Side-chain edits in an antibody Fv designed against a Flammeovirga protein

The target was a DUF4911 domain-containing protein from Flammeovirga.

Target sequence: MSIYHSLFDLMLGKWMLFHNKNYPSGKILKITTAWIDYLNTYQLSITIQQTEQESTLVRIPLEYDSEDYYIKLLRGSLGVLFDSKEELDEELVSQH

Starting Fv, with each chain numbered sequentially: VH: QVQLQQSGGGSVKPGGSLKLSCSASGFKISNYKMSWVRQTPEKRLEWVASMAYLDYTDYPDTVKGRFTISRDTVKNIVYLQMSSLRSEDTAMYYCVRSRVFGTYWGQGTTVTVSS VL: DVLLTQTPLSLPVSLGEQASISCRSSQSLLDSFGDNDLEWYLQKPGQSPKLLIYKASNRFSGVPDRFSGSGSGTDFTLKISRVEAEDLGIYYCFQDLKLPYTFGGGTKLEIK

Co-folded model of the target and the binder:
Amino acid sequence: MSIYHSLFDLMLGKWMLFHNKNYPSGKILKITTAWIDYLNTYQLSITIQQTEQESTLVRIPLEYDSEDYYIKLLRGSLGVLFDSKEELDEELVSQH
Amino acid sequence: QVQLQQSGGGSVKPGGSLKLSCSASGFKISNYKMSWVRQTPEKRLEWVASMAYLDYTDYPDTVKGRFTISRDTVKNIVYLQMSSLRSEDTAMYYCVRSRVFGTYWGQGTTVTVSS
Amino acid sequence: DVLLTQTPLSLPVSLGEQASISCRSSQSLLDSFGDNDLEWYLQKPGQSPKLLIYKASNRFSGVPDRFSGSGSGTDFTLKISRVEAEDLGIYYCFQDLKLPYTFGGGTKLEIK
């Protein structure tokens, strides 16, 4: 496991808006990575909470090189992180 | 409304230094990937720096070690410190907020490096 | 490095004509989400570049529907169905999938 695992703890509780609009926005509850044998690649799993009652597990298969998925999060390649739901909601309104 | 107001720029001799500023309003720079992009006199566009989450930075090899992106999240200002400047660094420098559903550019700041 | 090759370099048109600009990437721009990480920008004279198209085919808010993007992988096209005077300027494609992030060389759309 990469040294970047502890950096993901700093992202928990942030509110994510994915660049891909087909993925739900919401609060990051959990980030995990695992090698998936039948896919022959790493998979990044992000648990996103939309409401107090609703969450979604977003699965993103990655390239063979496992180091890239930590860096993709840090680079903002997957989406934008907000400190609060209010900030996320303001951005969603501005996108109309 | 998102606004990026740039300042700093000017003329320097080769080997000189400049610090560019980009004052942001309408959003918190800490929430977004901020970048610097330059446009040469030939109108070619070149990415030169980005700062993303947890202050993670990236640079192309052409400027790595010479340019440093930084920010002041209290004043909501992004900086580009340029050192060891060369004539090929002569360009219009743009501050850019990278996308969530869009990209916003500042007005540009001219940097001229000549003997 | 990902090289983006735009053609043509200069595109003279009459107002009301259709325009078509090509961007070819030396590497696939398909990302882990299945999106093509290619953007189109227009820089009008005296202005900063402005986003037109993101993810190869999605118009940014406020962009007229006469602009359309298409393509996948390595070959991308921007089309303007009926050129207006406000469309004149330099068009750039851009990729941010792989470092260093790179722009195409530009296509100048100008009046015949």

All structures here were modeled, and every effect on binding is a prediction rather than a measurement.

1. Heavy-chain D58K was predicted to weaken binding greatly. In the starting design, Asp58 of CDR-H2 lay against target Arg75 and formed a salt bridge with it. Lysine probably replaced that attraction with repulsion, although the variant could not be placed reliably. The starting sequence remained the working design.

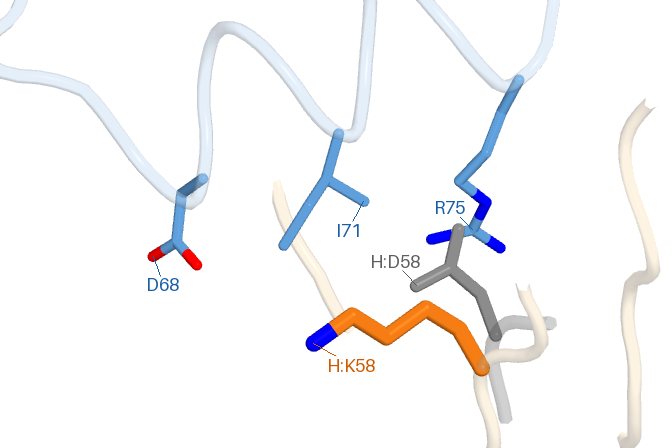
Heavy-chain D58K beside target Asp68, Ile71 and Arg75, with the old side chain gray, the new one orange and target residues blue. Each close-up shows one of several predicted models, with close polar atoms joined by dashes; the text counts only contacts that most of the models share.

2. With heavy-chain Y56S, computed binding went down sharply. The Tyr56 ring in CDR-H2 had covered target Ile71, Leu74 and Arg75. Serine was presumably too small to bury that surface, but its own position was uncertain. The edit was dropped.

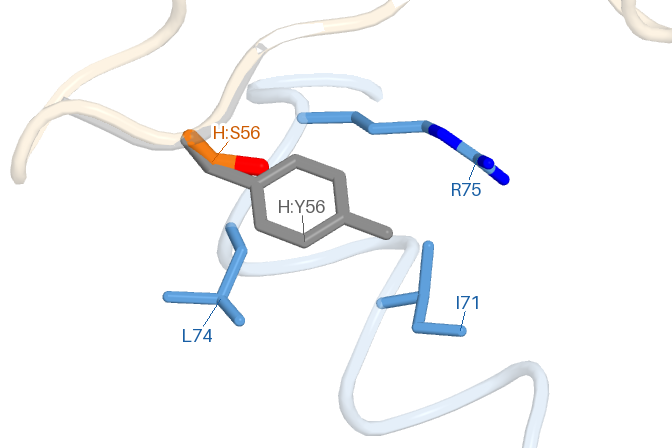
Heavy-chain Y56S, laid onto the earlier design's pose, with target Ile71, Leu74 and Arg75.

3. Light-chain D35E left predicted affinity about the same. Asp35 in CDR-L1 had hydrogen-bonded to target Asn20, whereas the longer glutamate simply rested against it, and light-chain Phe33 lost touch with target Phe18. That hydrogen bond appeared dispensable. The working design kept aspartate.

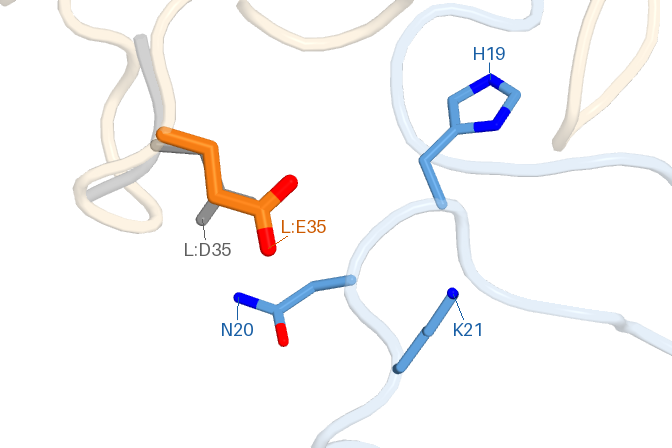
Light-chain D35E near target His19, Asn20 and Lys21.

4. Light-chain F33V made little difference in silico and was not adopted. Phe33 in CDR-L1 had spread across target Phe18, Asn20, Tyr23, Ile60 and Leu78, while valine only grazed Asn20, Tyr23 and Ile60. Light-chain Ser32 gained contact with target Glu63, and heavy-chain Phe101 lost target Lys21. Despite its broad footprint, the Phe33 ring seemed to contribute little that could not be replaced.

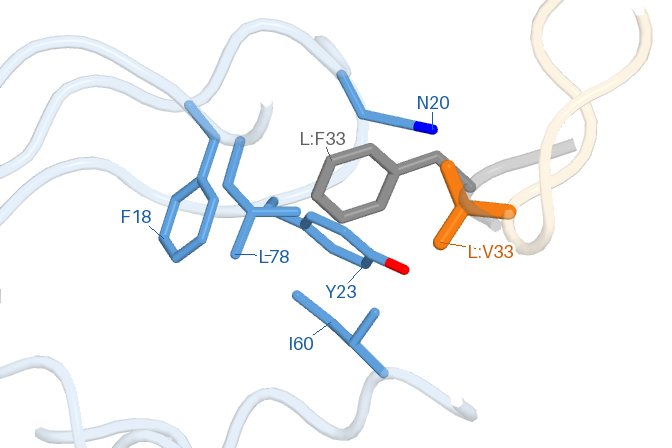
Light-chain F33V with target Phe18, Asn20, Tyr23, Ile60 and Leu78.

5. Heavy-chain Y56R + D58Y underperformed the working design in silico and was discarded. The pair removed both the ring over target Ile71 and Leu74 and the acidic partner of target Arg75, while introducing a positive charge nearby. With no dependable model of the complex, neither edit could be singled out, and the contacts did not explain why the loss was milder than with Y56S or D58K alone.

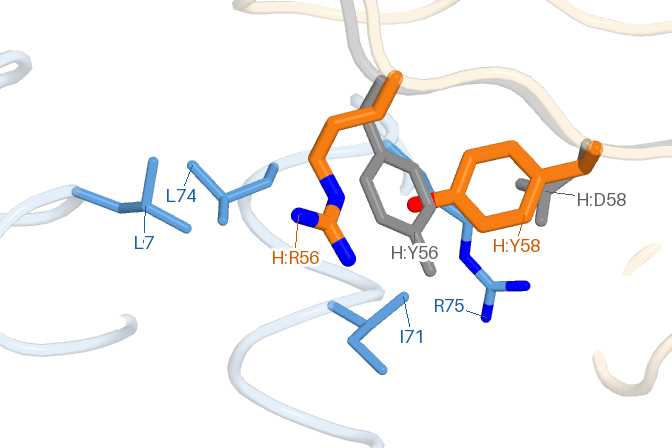
Heavy-chain Y56R + D58Y with target Leu7, Ile71, Leu74 and Arg75.

6. Computed binding held steady with heavy-chain Y53M. Tyr53 in CDR-H2 had touched target Leu74, Gly76, Val80 and Leu81 and hydrogen-bonded to the backbone of Gly79 and Leu81. Methionine gave up those bonds and nestled among target Met11, Leu74 and Leu81, preserving a backbone-to-backbone bond with Leu74. Light-chain Phe33 also gained a backbone hydrogen bond to target Asn20. The gains seemed to offset the losses, and tyrosine stayed.

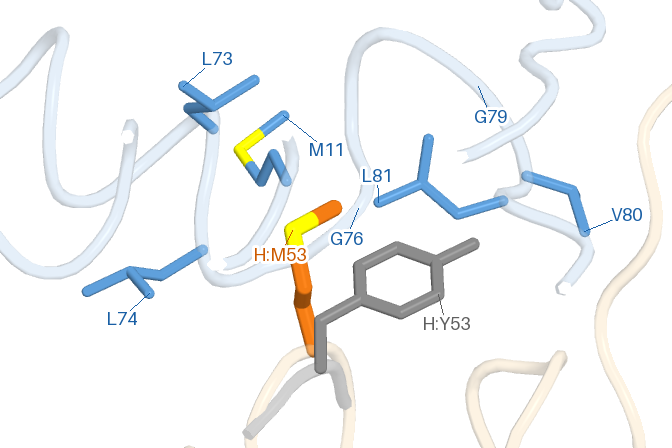
Heavy-chain Y53M among target Met11, Leu73, Leu74, Gly76, Gly79, Val80 and Leu81.

7. Heavy-chain D58G was predicted to impair binding severely and was rejected. Glycine removed the salt bridge to target Arg75 without adding a positive charge, suggesting that repulsion alone had not accounted for the lysine result. Added loop flexibility may also have mattered, since the binding geometry was again uncertain.

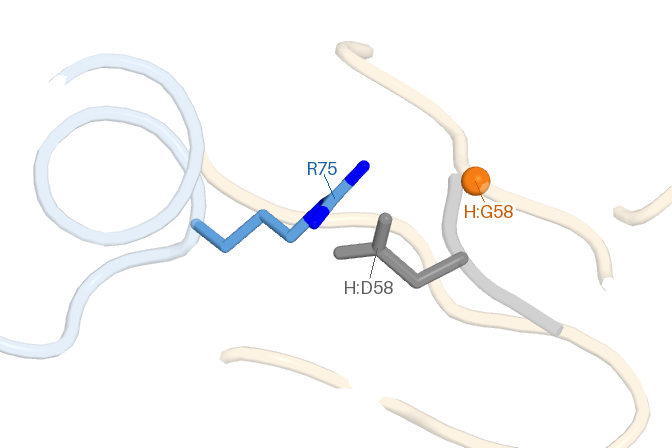
Heavy-chain D58G opposite target Arg75.

8. Predicted affinity was essentially unchanged by heavy-chain Y53F. Like methionine, phenylalanine met target Met11, Leu74 and Leu81 and retained the backbone bond to Leu74. It lacked tyrosine's hydrogen bonds to the target's Gly79 and Leu81, so the hydroxyl apparently offered no net advantage. The edit was not kept.

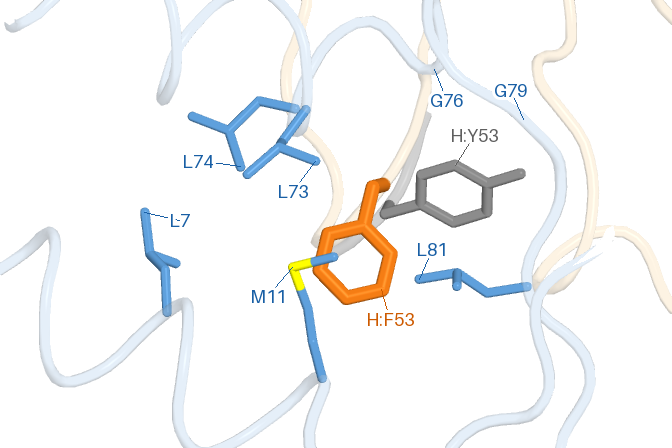
Heavy-chain Y53F with target Leu7, Met11, Leu73, Leu74, Gly76, Gly79 and Leu81.

9. Heavy-chain Y53N was predicted to improve binding. Asparagine kept tyrosine's hydrogen bonds, added another to the backbone of target Leu73, and still lay against Leu74 and Leu81, though no longer Gly76 or Val80. Heavy-chain Tyr32 traded packing against target Val80 for packing against Glu91. A compact side chain may have fitted this site more comfortably, with the amide satisfying nearby backbone groups. This variant became the working design.

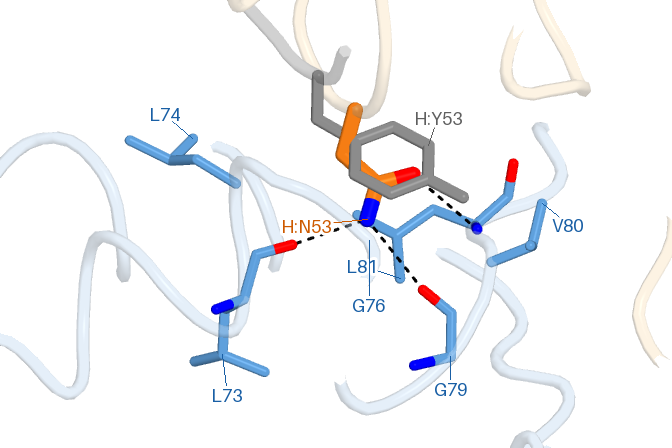
Heavy-chain Y53N among target Leu73, Leu74, Gly76, Gly79, Val80 and Leu81.

10. Predicted affinity increased with heavy-chain R99G + light-chain D35L. Heavy-chain Arg99 in CDR-H3 had made no lasting target contact, and glycine just brushed target His19 and Val80. Light-chain Leu35 exchanged aspartate's hydrogen bond to target Asn20 for nonpolar contact with His19 and Asn20. Heavy-chain Val100 reached target Phe18, while heavy-chain Asn53 lost its bond to target Gly79. Removing the two charges may have allowed a closer fit around His19, but the edits' separate contributions were unknown. Both entered the working design.

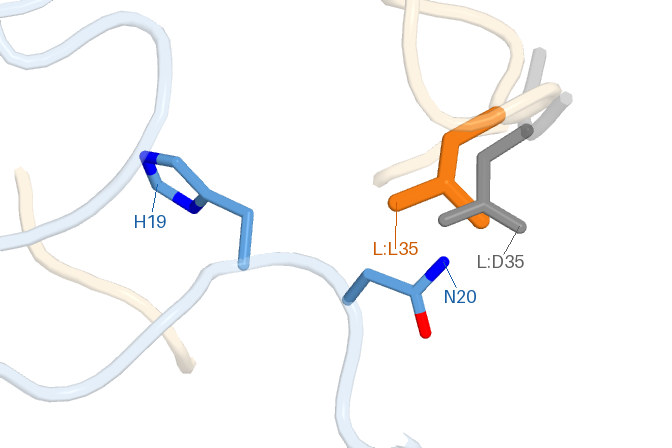
Light-chain D35L beside target His19 and Asn20.

11. Heavy-chain D58A sent computed binding far down and was dropped. Alanine made no persistent contact in place of the salt bridge to target Arg75, and heavy-chain Lys33 lost its hydrogen bond to that arginine's backbone. Together with the other edits at this position, the result pointed to a need for the carboxylate itself.

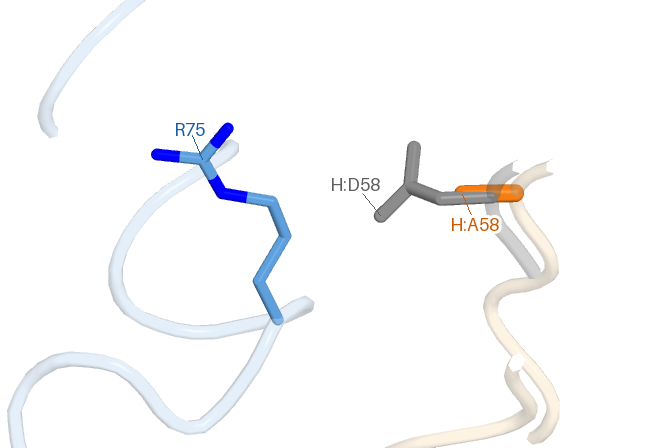
Heavy-chain D58A opposite target Arg75.

12. Heavy-chain Y56I + F101I underperformed by a wide margin in silico. Ile56 retained target Leu74 but lost tyrosine's contact with Arg75. In CDR-H3, Phe101 had spanned target Leu17, Lys21, Glu91 and Gln95, of which isoleucine reached only Gln95. Heavy-chain Asn53 also lost its bond to target Leu73. Isoleucine probably lacked the reach and flat face of the rings, though the penalty could not be divided between the sites. Both rings stayed.

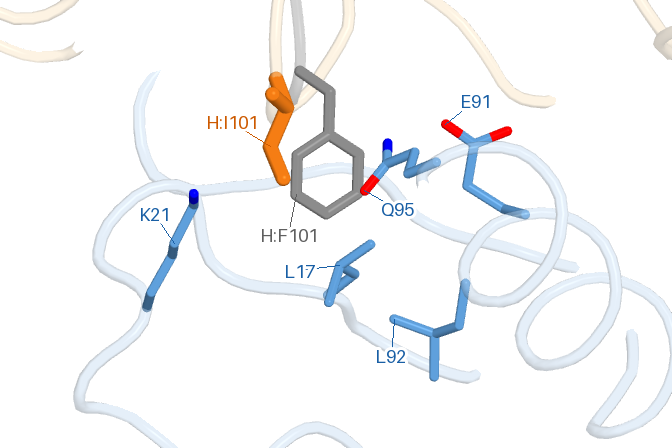
Heavy-chain F101I with target Leu17, Lys21, Glu91, Leu92 and Gln95.

13. Heavy-chain V100I was predicted to weaken binding. Val100 in CDR-H3 had fitted against target Leu17, Phe18, His19 and Val80. Isoleucine lost Phe18, and light-chain Leu35 lost target His19, although heavy-chain Asn53 regained its bond to target Gly79. The extra carbon seemed to crowd a snug site, and valine was retained.

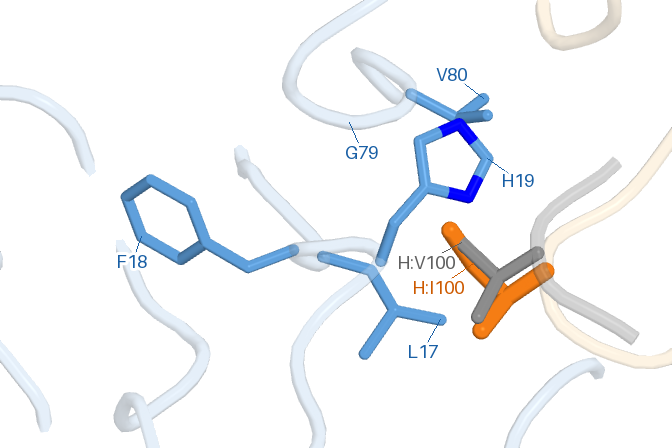
Heavy-chain V100I among target Leu17, Phe18, His19, Gly79 and Val80.

14. Computed binding went up with heavy-chain N53L. Leucine surrendered asparagine's bond to target Leu73, kept the backbone bond to Leu74, and joined a cluster formed by target Leu7, Leu10, Leu74 and Leu81. Neighboring heavy-chain Leu54 gained target Ser6 and Leu7 while losing Met11. In CDR-H1, Tyr32 recovered target Val80, but Asn31 lost hydrogen bonds to target Asp83 and Glu87. Since methionine and phenylalanine had brought no gain, the benefit probably came from compact shape as well as hydrophobicity. Leu53 was carried into the working design.

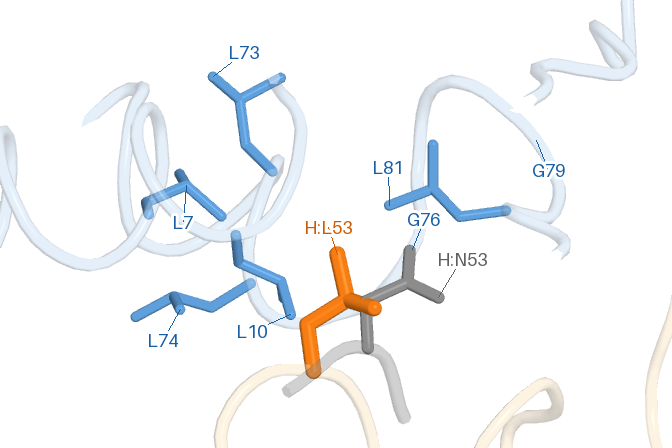
Heavy-chain N53L among target Leu7, Leu10, Leu73, Leu74, Gly76, Gly79 and Leu81.

15. Predicted affinity decreased steeply with heavy-chain R97Y. Arg97 in CDR-H3 had formed a salt bridge with target Glu91, which tyrosine scarcely reached. Heavy-chain Val100 gained contact with Glu91 and a backbone bond to target His19, but heavy-chain Lys28, Leu53 and Leu54 lost packing against target Glu87, Leu10 and Ser6, respectively. The charge pair may therefore have helped position the wider interface. Arginine was kept.

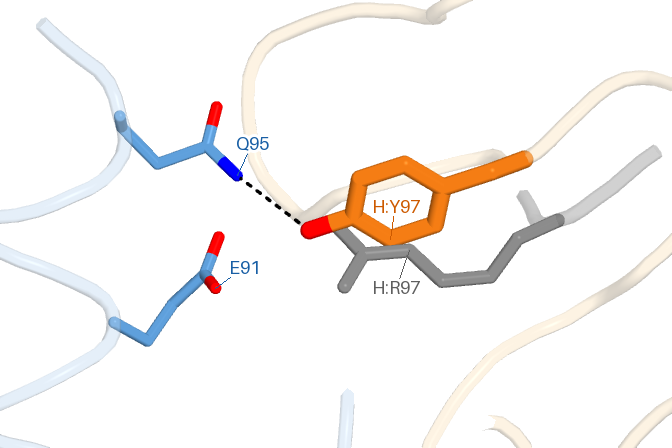
Heavy-chain R97Y near target Glu91 and Gln95.

16. Heavy-chain L54P + V100I was predicted to impair binding greatly and was rejected. Leu54 had covered target Ser6, Leu7, Leu10 and Leu74, and Val100 had occupied the site around target Leu17 and Val80. The variant's placement was unreliable. V100I alone had cost less in an earlier background, so proline plausibly added to the loss by removing hydrophobic surface and constraining CDR-H2.

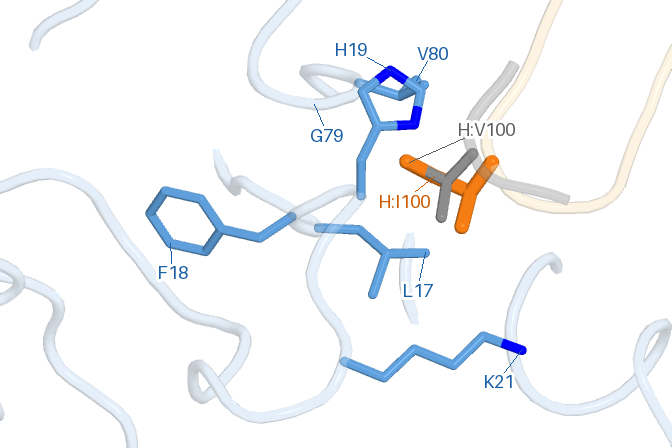
Heavy-chain V100I with target Leu17, Phe18, His19, Lys21, Gly79 and Val80.

The best design overall was variant 14, which carried heavy-chain Y53L + R99G and light-chain D35L. It far outperformed the starting design in silico, and its interface was modeled with confidence.

Final sequence: VH: QVQLQQSGGGSVKPGGSLKLSCSASGFKISNYKMSWVRQTPEKRLEWVASMALLDYTDYPDTVKGRFTISRDTVKNIVYLQMSSLRSEDTAMYYCVRSGVFGTYWGQGTTVTVSS VL: DVLLTQTPLSLPVSLGEQASISCRSSQSLLDSFGLNDLEWYLQKPGQSPKLLIYKASNRFSGVPDRFSGSGSGTDFTLKISRVEAEDLGIYYCFQDLKLPYTFGGGTKLEIK

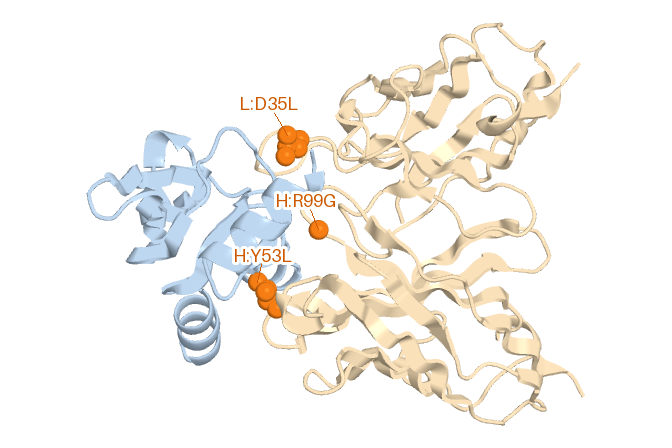
The whole final complex, with the target pale blue, the binder pale orange and side chains that differ from the start shown as orange spheres.

The predictions favored a binder anchored by salt bridges, from heavy-chain Asp58 to target Arg75 and from heavy-chain Arg97 to target Glu91. Between and around these anchors, they favored an aromatic ring at heavy-chain 56 over target Ile71, Leu74 and Arg75, a compact residue at heavy-chain 53, best of all leucine, in the target's leucine cluster, and valine at heavy-chain 100 beside target Leu17 and Val80. Heavy-chain Leu54 and Phe101 also appeared worth keeping, though they were changed only in combinations. Near target His19, heavy-chain Gly99 and light-chain Leu35 were favored as a pair, while light-chain 33 tolerated a smaller side chain. The changes to avoid, by these predictions, were neutralizing or reversing an anchoring charge, shrinking heavy-chain Tyr56, enlarging heavy-chain Val100 and, less certainly, placing proline at heavy-chain 54.